Mutations in a minibinder against a Streptomycetaceae 2OG-Fe(II) oxygenase

The starting design was a 75-residue minibinder that laid a short strand and two helices against a 2OG-Fe(II) oxygenase from Streptomycetaceae. All structures and binding outcomes described here came from computation, not from measurement.

Target sequence: MAPVRGHFEIAPKRIPSQPAVVYRYGPGVGFVAHHDEVTDIERERAQTNGQPVVGGDLTLVVWLNTPDSYGGGELFFENPAQEIKPPCGTLVAFPATRDHIHGVRPITRGERVTLVVRVDAECL

Starting design: SPRKIYIFKLSDELIKKLQSLAEELSSSSSDSSSSSSVDDDDDDDDDYKFKDKKSFLKVDILFEILEELREKNKE

Co-folded model of the target and the binder:
Amino acid sequence: MAPVRGHFEIAPKRIPSQPAVVYRYGPGVGFVAHHDEVTDIERERAQTNGQPVVGGDLTLVVWLNTPDSYGGGELFFENPAQEIKPPCGTLVAFPATRDHIHGVRPITRGERVTLVVRVDAECL
Amino acid sequence: SPRKIYIFKLSDELIKKLQSLAEELSSSSSDSSSSSSVDDDDDDDDDYKFKDKKSFLKVDILFEILEELREKNKE
Repeated sequence: MAPVRGHFEIAPKRIPSQPAVVYRYGPGVGFVAHHDEVTDIERERAQTNGQPVVGGDLTLVVWLNTPDSYGGGELFFENPAQEIKPPCGTLVAFPATRDHIHGVRPITRGERVTLVVRVDAECL
Repeated sequence: SPRKIYIFKLSDELIKKLQSLAEELSSSSSDSSSSSSVDDDDDDDDDYKFKDKKSFLKVDILFEILEELREKNKE
């Protein structure tokens, strides 16, 4: 395996990236409108506790199952209003800023499986 | 407001790898709703997370995602 300059070799550049997380949402579960920007306080607390720093310039969401597998579960954005419920294998990327308010509509049936990754733009 | 979101299709091969990882995490099935350390996540129960050592992708998988994204971004 060759080292990746855009990931862990860039960690010494002090650009934090969150580990990838798999989310599995069942009925009744959603995510209220929010933004992904990490505050300076949250960054300092993670560093003090020896925890991974959660943050990055971009949020990536990858759909791992088909929209036929669940009801609801649209990724929604505010201002302008937009909803996304794409096929399995789709990656959606957006800046992790206070201007990108988003959430997930509650699941009404089935299960929504996604992978969320935070990356710094220079890794692209 | 010119907010941009970007939409890409990852290769079926990579998606199969990611699906296998997600199923592995599901069969481990841990609900670690921690009430003790992380401030934001403890107050917010409307999110469903797999927060254990198996939640993190291996470096090679992250590298594969980034490589595909870079290729799509070149257009």

Binder Y6, F8 and L10 formed backbone hydrogen bonds with target A93, L91 and G89, running alongside a target strand. The binder's first helix placed L18 against target L64 and L115, and A22 and L25 against target V22. Its third helix set L62 on target V117 and L69 against target L60 and L124, while binder R70 hydrogen-bonded to the backbone of target C123. Each round was compared with the best design so far, called the reference.

In round 1, the binder mutations I15->T, Y48->K and L62->A left predicted affinity about the same. T15 kept the contact with target G89, and position 48 had no stable target partner in either form. A62 only grazed target V117, where leucine had rested, and the binder shifted. The reduced contact carried no evident cost in this combination, and the reference was retained.

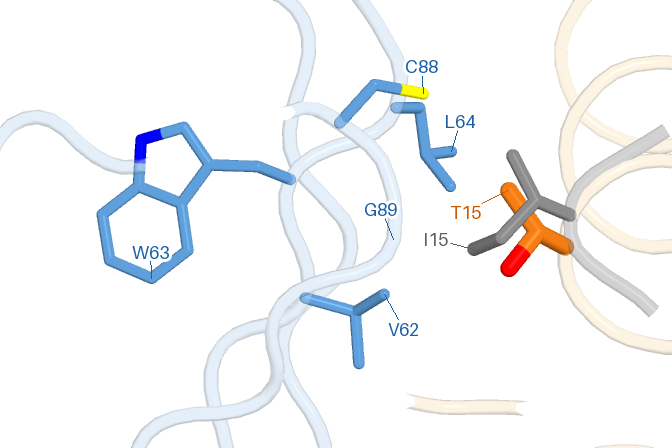
Binder I15->T near target V62, L64 and G89, with the old side chain in gray, the new one in orange and target residues in blue. Here and below, any dashes link polar atoms that lie close in one sampled model; some don't hold up in repeat predictions, and the text doesn't count them.

Round 2 introduced N73->L, and computed binding went up. The asparagine, in the third helix, had made no lasting target contact, whereas leucine lightly touched target L124. The binder shifted, and its R3 lost a hydrogen bond to the backbone of target P80. Leucine's nonpolar surface and greater helix propensity may have helped, although so light a contact explained little. This design became the reference.

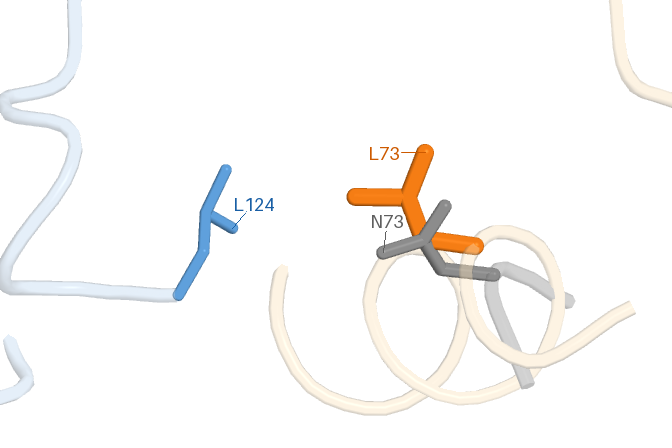
Binder N73->L with target L124.

K51->E, in round 3, was computed to be roughly neutral. Neither side chain at this position in the binder's second strand held a steady contact with the target, which may be why reversing the charge mattered little despite a change in pose. The mutation was not kept.

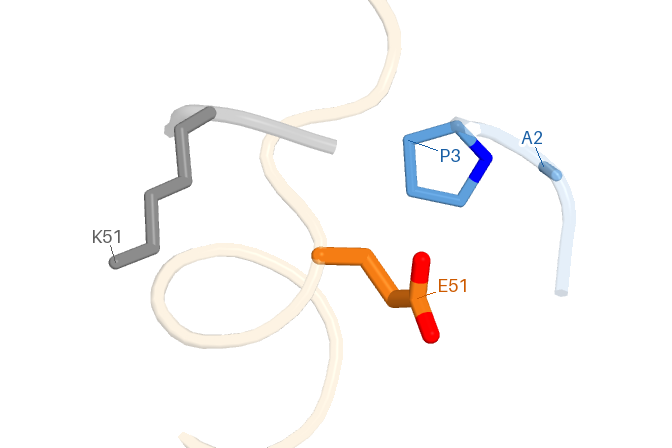
Binder K51->E with target A2 and P3, the old binder overlaid on the new pose.

Round 4 combined F8->M, I65->M and R70->Q, with little change in computed binding. M8 preserved the backbone bond to target L91 and also leaned against that residue. M65 brushed a wider nonpolar patch than isoleucine had, adding target V62 and V117, and Q70 hydrogen-bonded to the backbone of both target C123 and L124. These added contacts brought no clear net benefit, so the reference stood.

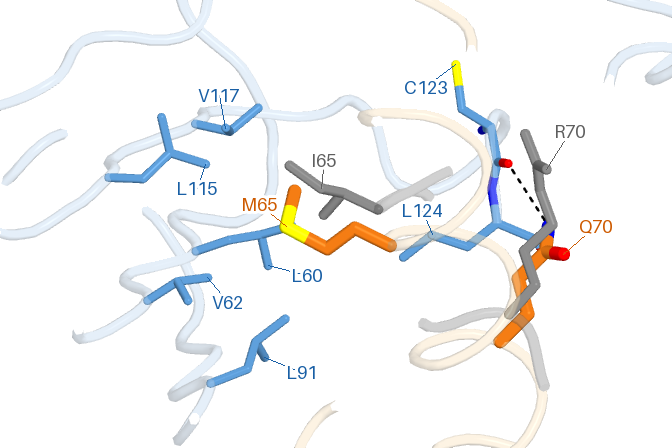
Binder R70->Q and I65->M with target L60, V62, L91, L115, V117, C123 and L124.

With L10->M, L18->P and D47->N in round 5, predicted affinity fell sharply. M10 still met target V62 and L91, P18 still met target L64 and L115, and position 47 remained unengaged. However, binder A22 lost its contact with target V22 and its backbone hydrogen bond to target R24. Proline lacks the amide hydrogen that a helix relies on and may have distorted the first helix, but it was not tested alone. The set was discarded.

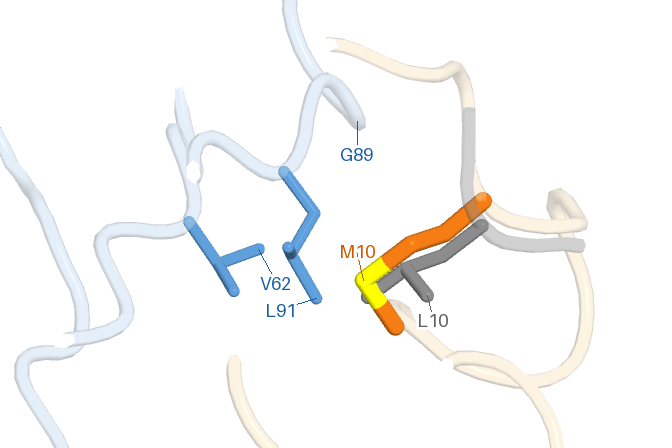
Binder L10->M beside target V62, G89 and L91.

The mutations of round 6, F8->M, S29->R and L69->F, were computed to be favorable. F69 kept leucine's contacts with target L60 and L124 and also reached A93, suggesting that the broad ring filled this nonpolar surface better. M8 again rested against target L91, while loop position 29 found no steady partner. The gain could not be assigned to one mutation, and all three joined L73 in the reference.

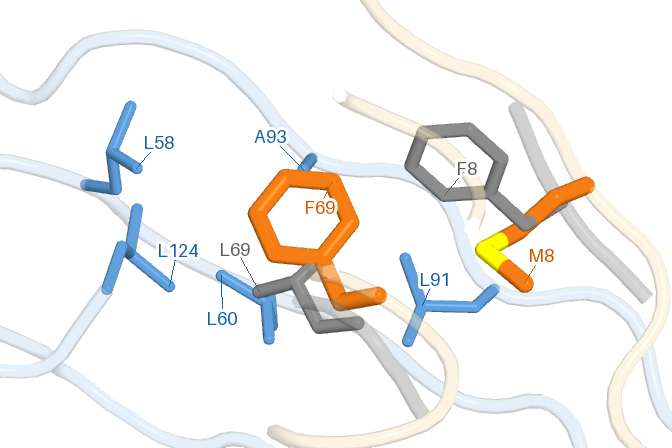
Binder L69->F and F8->M with target L58, L60, L91, A93 and L124.

Round 7 tested D43->R, D44->E and I65->A, and computed binding dropped steeply. Loop positions 43 and 44 had no stable target contacts before or after. I65 had lightly touched target L60, L91 and L115, but alanine grazed only L91, and binder F63 lost contact with target I15. Removing nonpolar bulk may have unseated the third helix, although an effect of the loop mutations could not be excluded. None was retained.

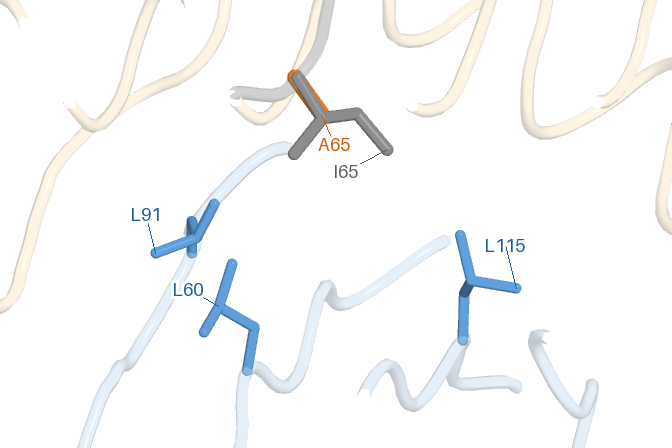
Binder I65->A with target L60, L91 and L115.

After I15->V, L18->I and K49->R in round 8, predicted affinity was essentially unchanged. V15 still lay against target G89 and I18 against target L64 and L115, as might be expected of exchanges among aliphatic residues. R49 gave up lysine's contact with target P19 without an apparent net penalty. The reference stayed as it was.

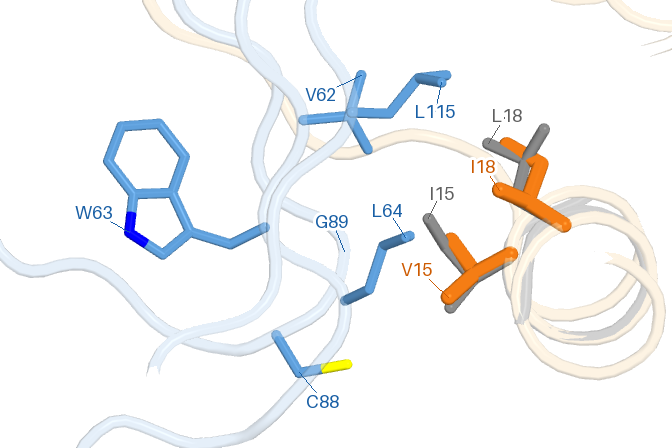
Binder L18->I and I15->V near target V62, L64, G89 and L115.

In round 9, K9->P, F69->L and R70->M were computed to be strongly unfavorable. P9 only skimmed target G89 and T90, and L69 touched target L91 and A93 but no longer L60 or L124. M70 stayed against target L124 but lost the hydrogen bond to C123, since its side chain has no donor. That loss, the missing ring and proline's poor fit to a strand could each have contributed, and the variant was dropped.

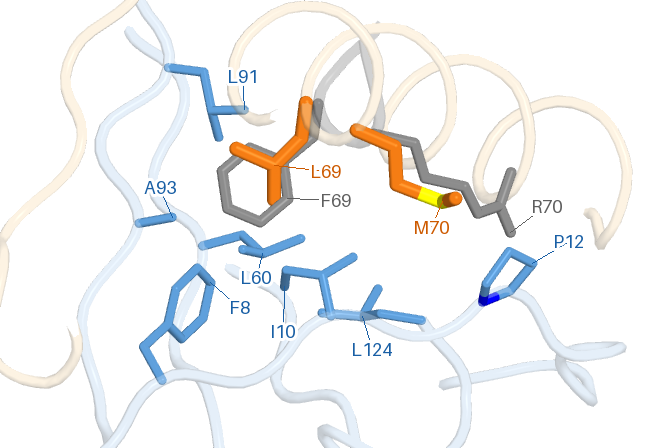
Binder F69->L and R70->M with target residues including L60, L91, A93 and L124.

Round 10 brought A22->I, I65->V and F69->L, and predicted affinity fell. I22 reached target L64 as well as V22 but lost the backbone hydrogen bond to target R24. V65 retained only a light touch on target L91, and L69 no longer reached target A93. Two smaller side chains on the third helix plausibly covered the target less well, though their effect was not separated from that of I22. The reference was kept.

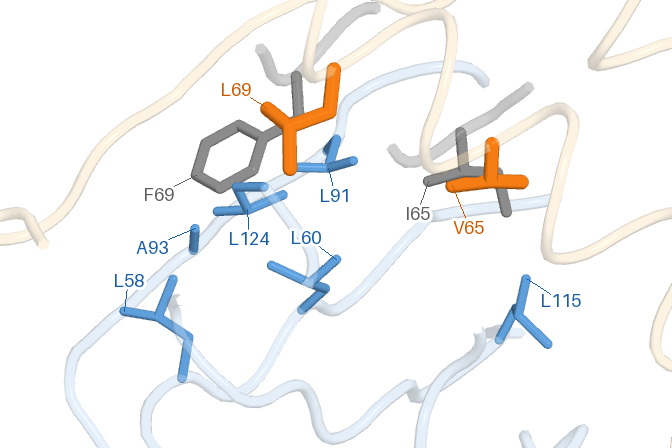
Binder F69->L and I65->V with target L58, L60, L91, A93, L115 and L124.

When R70->W and L73->Y were paired in round 11, computed binding went down. W70 lay against target L124 without arginine's hydrogen bond to the C123 backbone, and Y73 lost the contact that leucine had made with L124. Replacing arginine also removed a positive charge near target K13, but any relief was apparently outweighed. The two bulky aromatic residues seemed a poorer match for the target's C-terminal end and were not adopted.

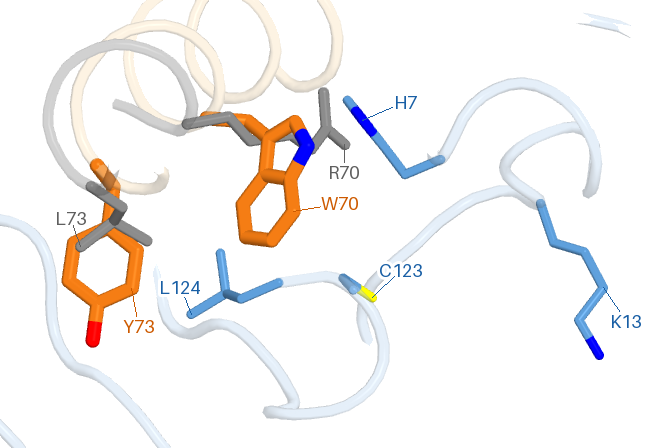
Binder R70->W and L73->Y with target H7, K13, C123 and L124.

Y6->W, L10->Y and D44->T, in round 12, were computed to be unfavorable. W6 kept the backbone bond to target A93 and spread over L58, A93, F94 and P95. Y10 retained leucine's partners, and position 44 stayed unengaged. The binder shifted, and its K9 lost contact with target G89. The contacts did not clearly explain the decline, although the larger rings may have strained the strand's fit. The reference was unchanged.

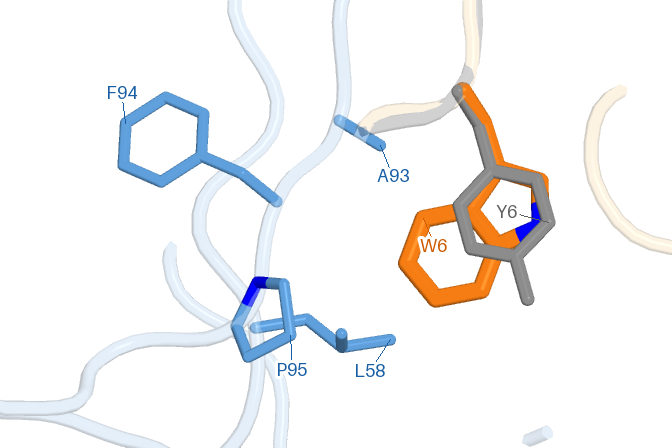
Binder Y6->W against target L58, A93, F94 and P95.

Round 13 made the single mutation F69->I, and predicted affinity fell. Isoleucine still contacted target L60 and L124 but exchanged A93 for L91. Because nothing else was mutated, this showed a computed preference for phenylalanine, probably reflecting the reach of its flat ring or the poorer fit of a beta-branched residue in a helix. F69 stayed.

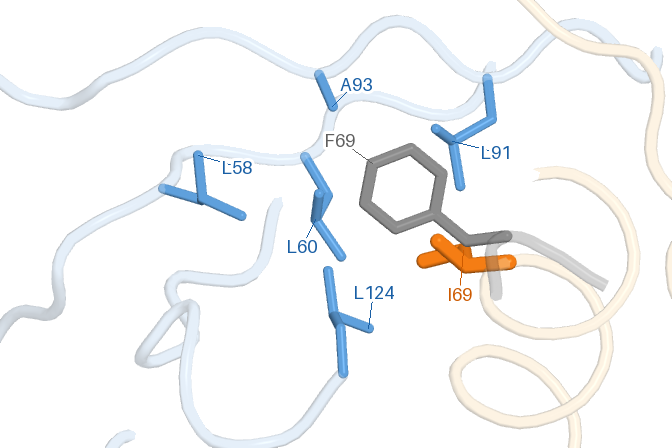
Binder F69->I among target L58, L60, L91, A93 and L124.

With R3->N, E67->D and F69->H in round 14, computed binding went down markedly. Where R3 had only brushed target P95 and H100, N3 hydrogen-bonded to the backbone of target N79 and D99 and rested on H100. Position 67 had no steady partner either way. H69 contacted target L91 in place of L60, A93 and L124. A polar ring on this nonpolar patch was a plausible cause, though not an isolated one, and the set was rejected.

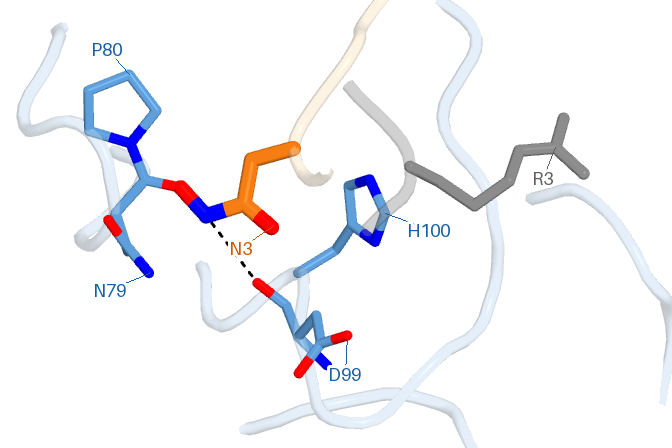
Binder R3->N with target N79, P80, D99 and H100, the old binder overlaid on the new pose.

L10->N, alone in round 15, was computed to be unfavorable. The backbone bond to target G89 and the contact with L91 survived, but the contact with target V62 disappeared, and binder L62 parted from target P16. A small polar amide probably could not replace leucine against two nonpolar side chains, even with the backbone pairing intact. L10 was retained.

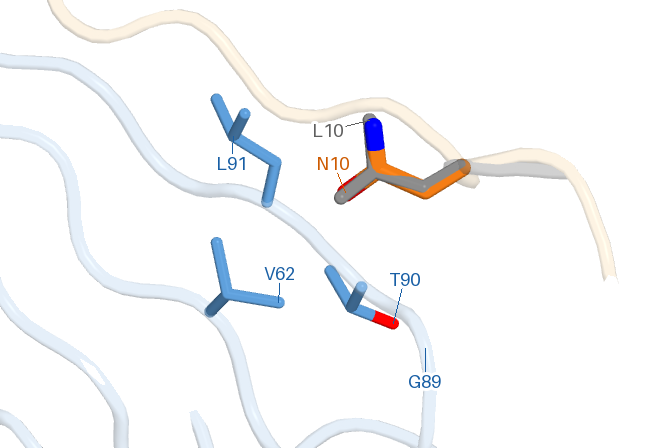
Binder L10->N beside target V62, G89, T90 and L91.

Round 16 paired L18->I with S26->L in the first helix, and predicted affinity rose. I18 kept the contacts with target L64 and L115. Serine had rested against target R24, whereas L26 spanned both V22 and R24. Binder D52 gained a salt bridge with target R24, and binder F56 and F69 gained contacts with target V22 and L91, respectively, while binder A22 lost its backbone bond to R24. Added nonpolar coverage by L26 was a reasonable explanation, since I18 had appeared in the neutral round 8, but neither mutation was tested alone. Both were carried forward.

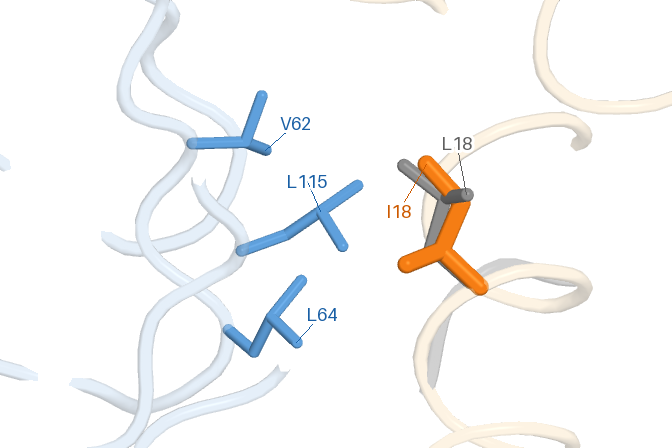
Binder L18->I with target V62, L64 and L115.

The round 16 design was the best overall, carrying F8->M, L18->I, S26->L, S29->R, L69->F and N73->L. Its predicted affinity was far above that of the start, and its interface was modelled with confidence.

Final design: SPRKIYIMKLSDELIKKIQSLAEELLSSRSDSSSSSSVDDDDDDDDDYKFKDKKSFLKVDILFEILEEFREKLKE

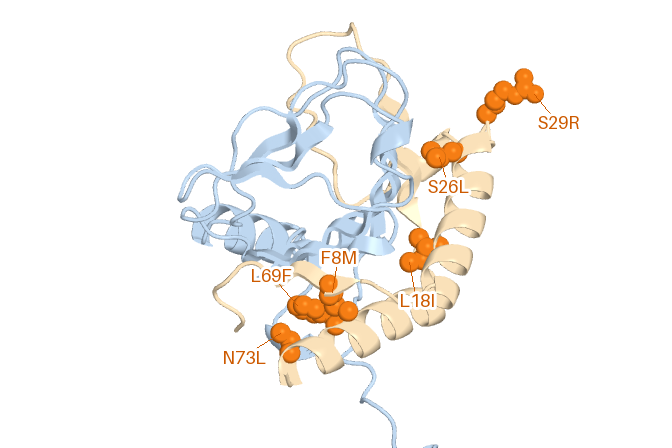
The whole final complex, with the target in pale blue, the binder in pale orange and side chains that differ from the start as orange spheres.

The predictions favored a binder that paired with two target strands and covered the nearby nonpolar surface. Binder Y6, M8 and L10 made backbone bonds to target A93, L91 and G89, while binder F50, D52, K54 and F56 did so with target G26, R24, V22 and A20. Single mutations supported leucine over asparagine at binder positions 10 and 73, and phenylalanine over isoleucine at 69, where the ring finally lay against target L58, L91, A93 and L124. Combined mutations suggested, less firmly, aliphatic residues at 18 and 26, a sizeable nonpolar residue at 65, and arginine or glutamine at 70 to hydrogen-bond to the target's C123 backbone. On the same mixed evidence, the predictions argued against proline at 9 or 18, smaller residues at 65, histidine at 69, and enlarging 6 and 10, or 70 and 73, to tryptophan and tyrosine.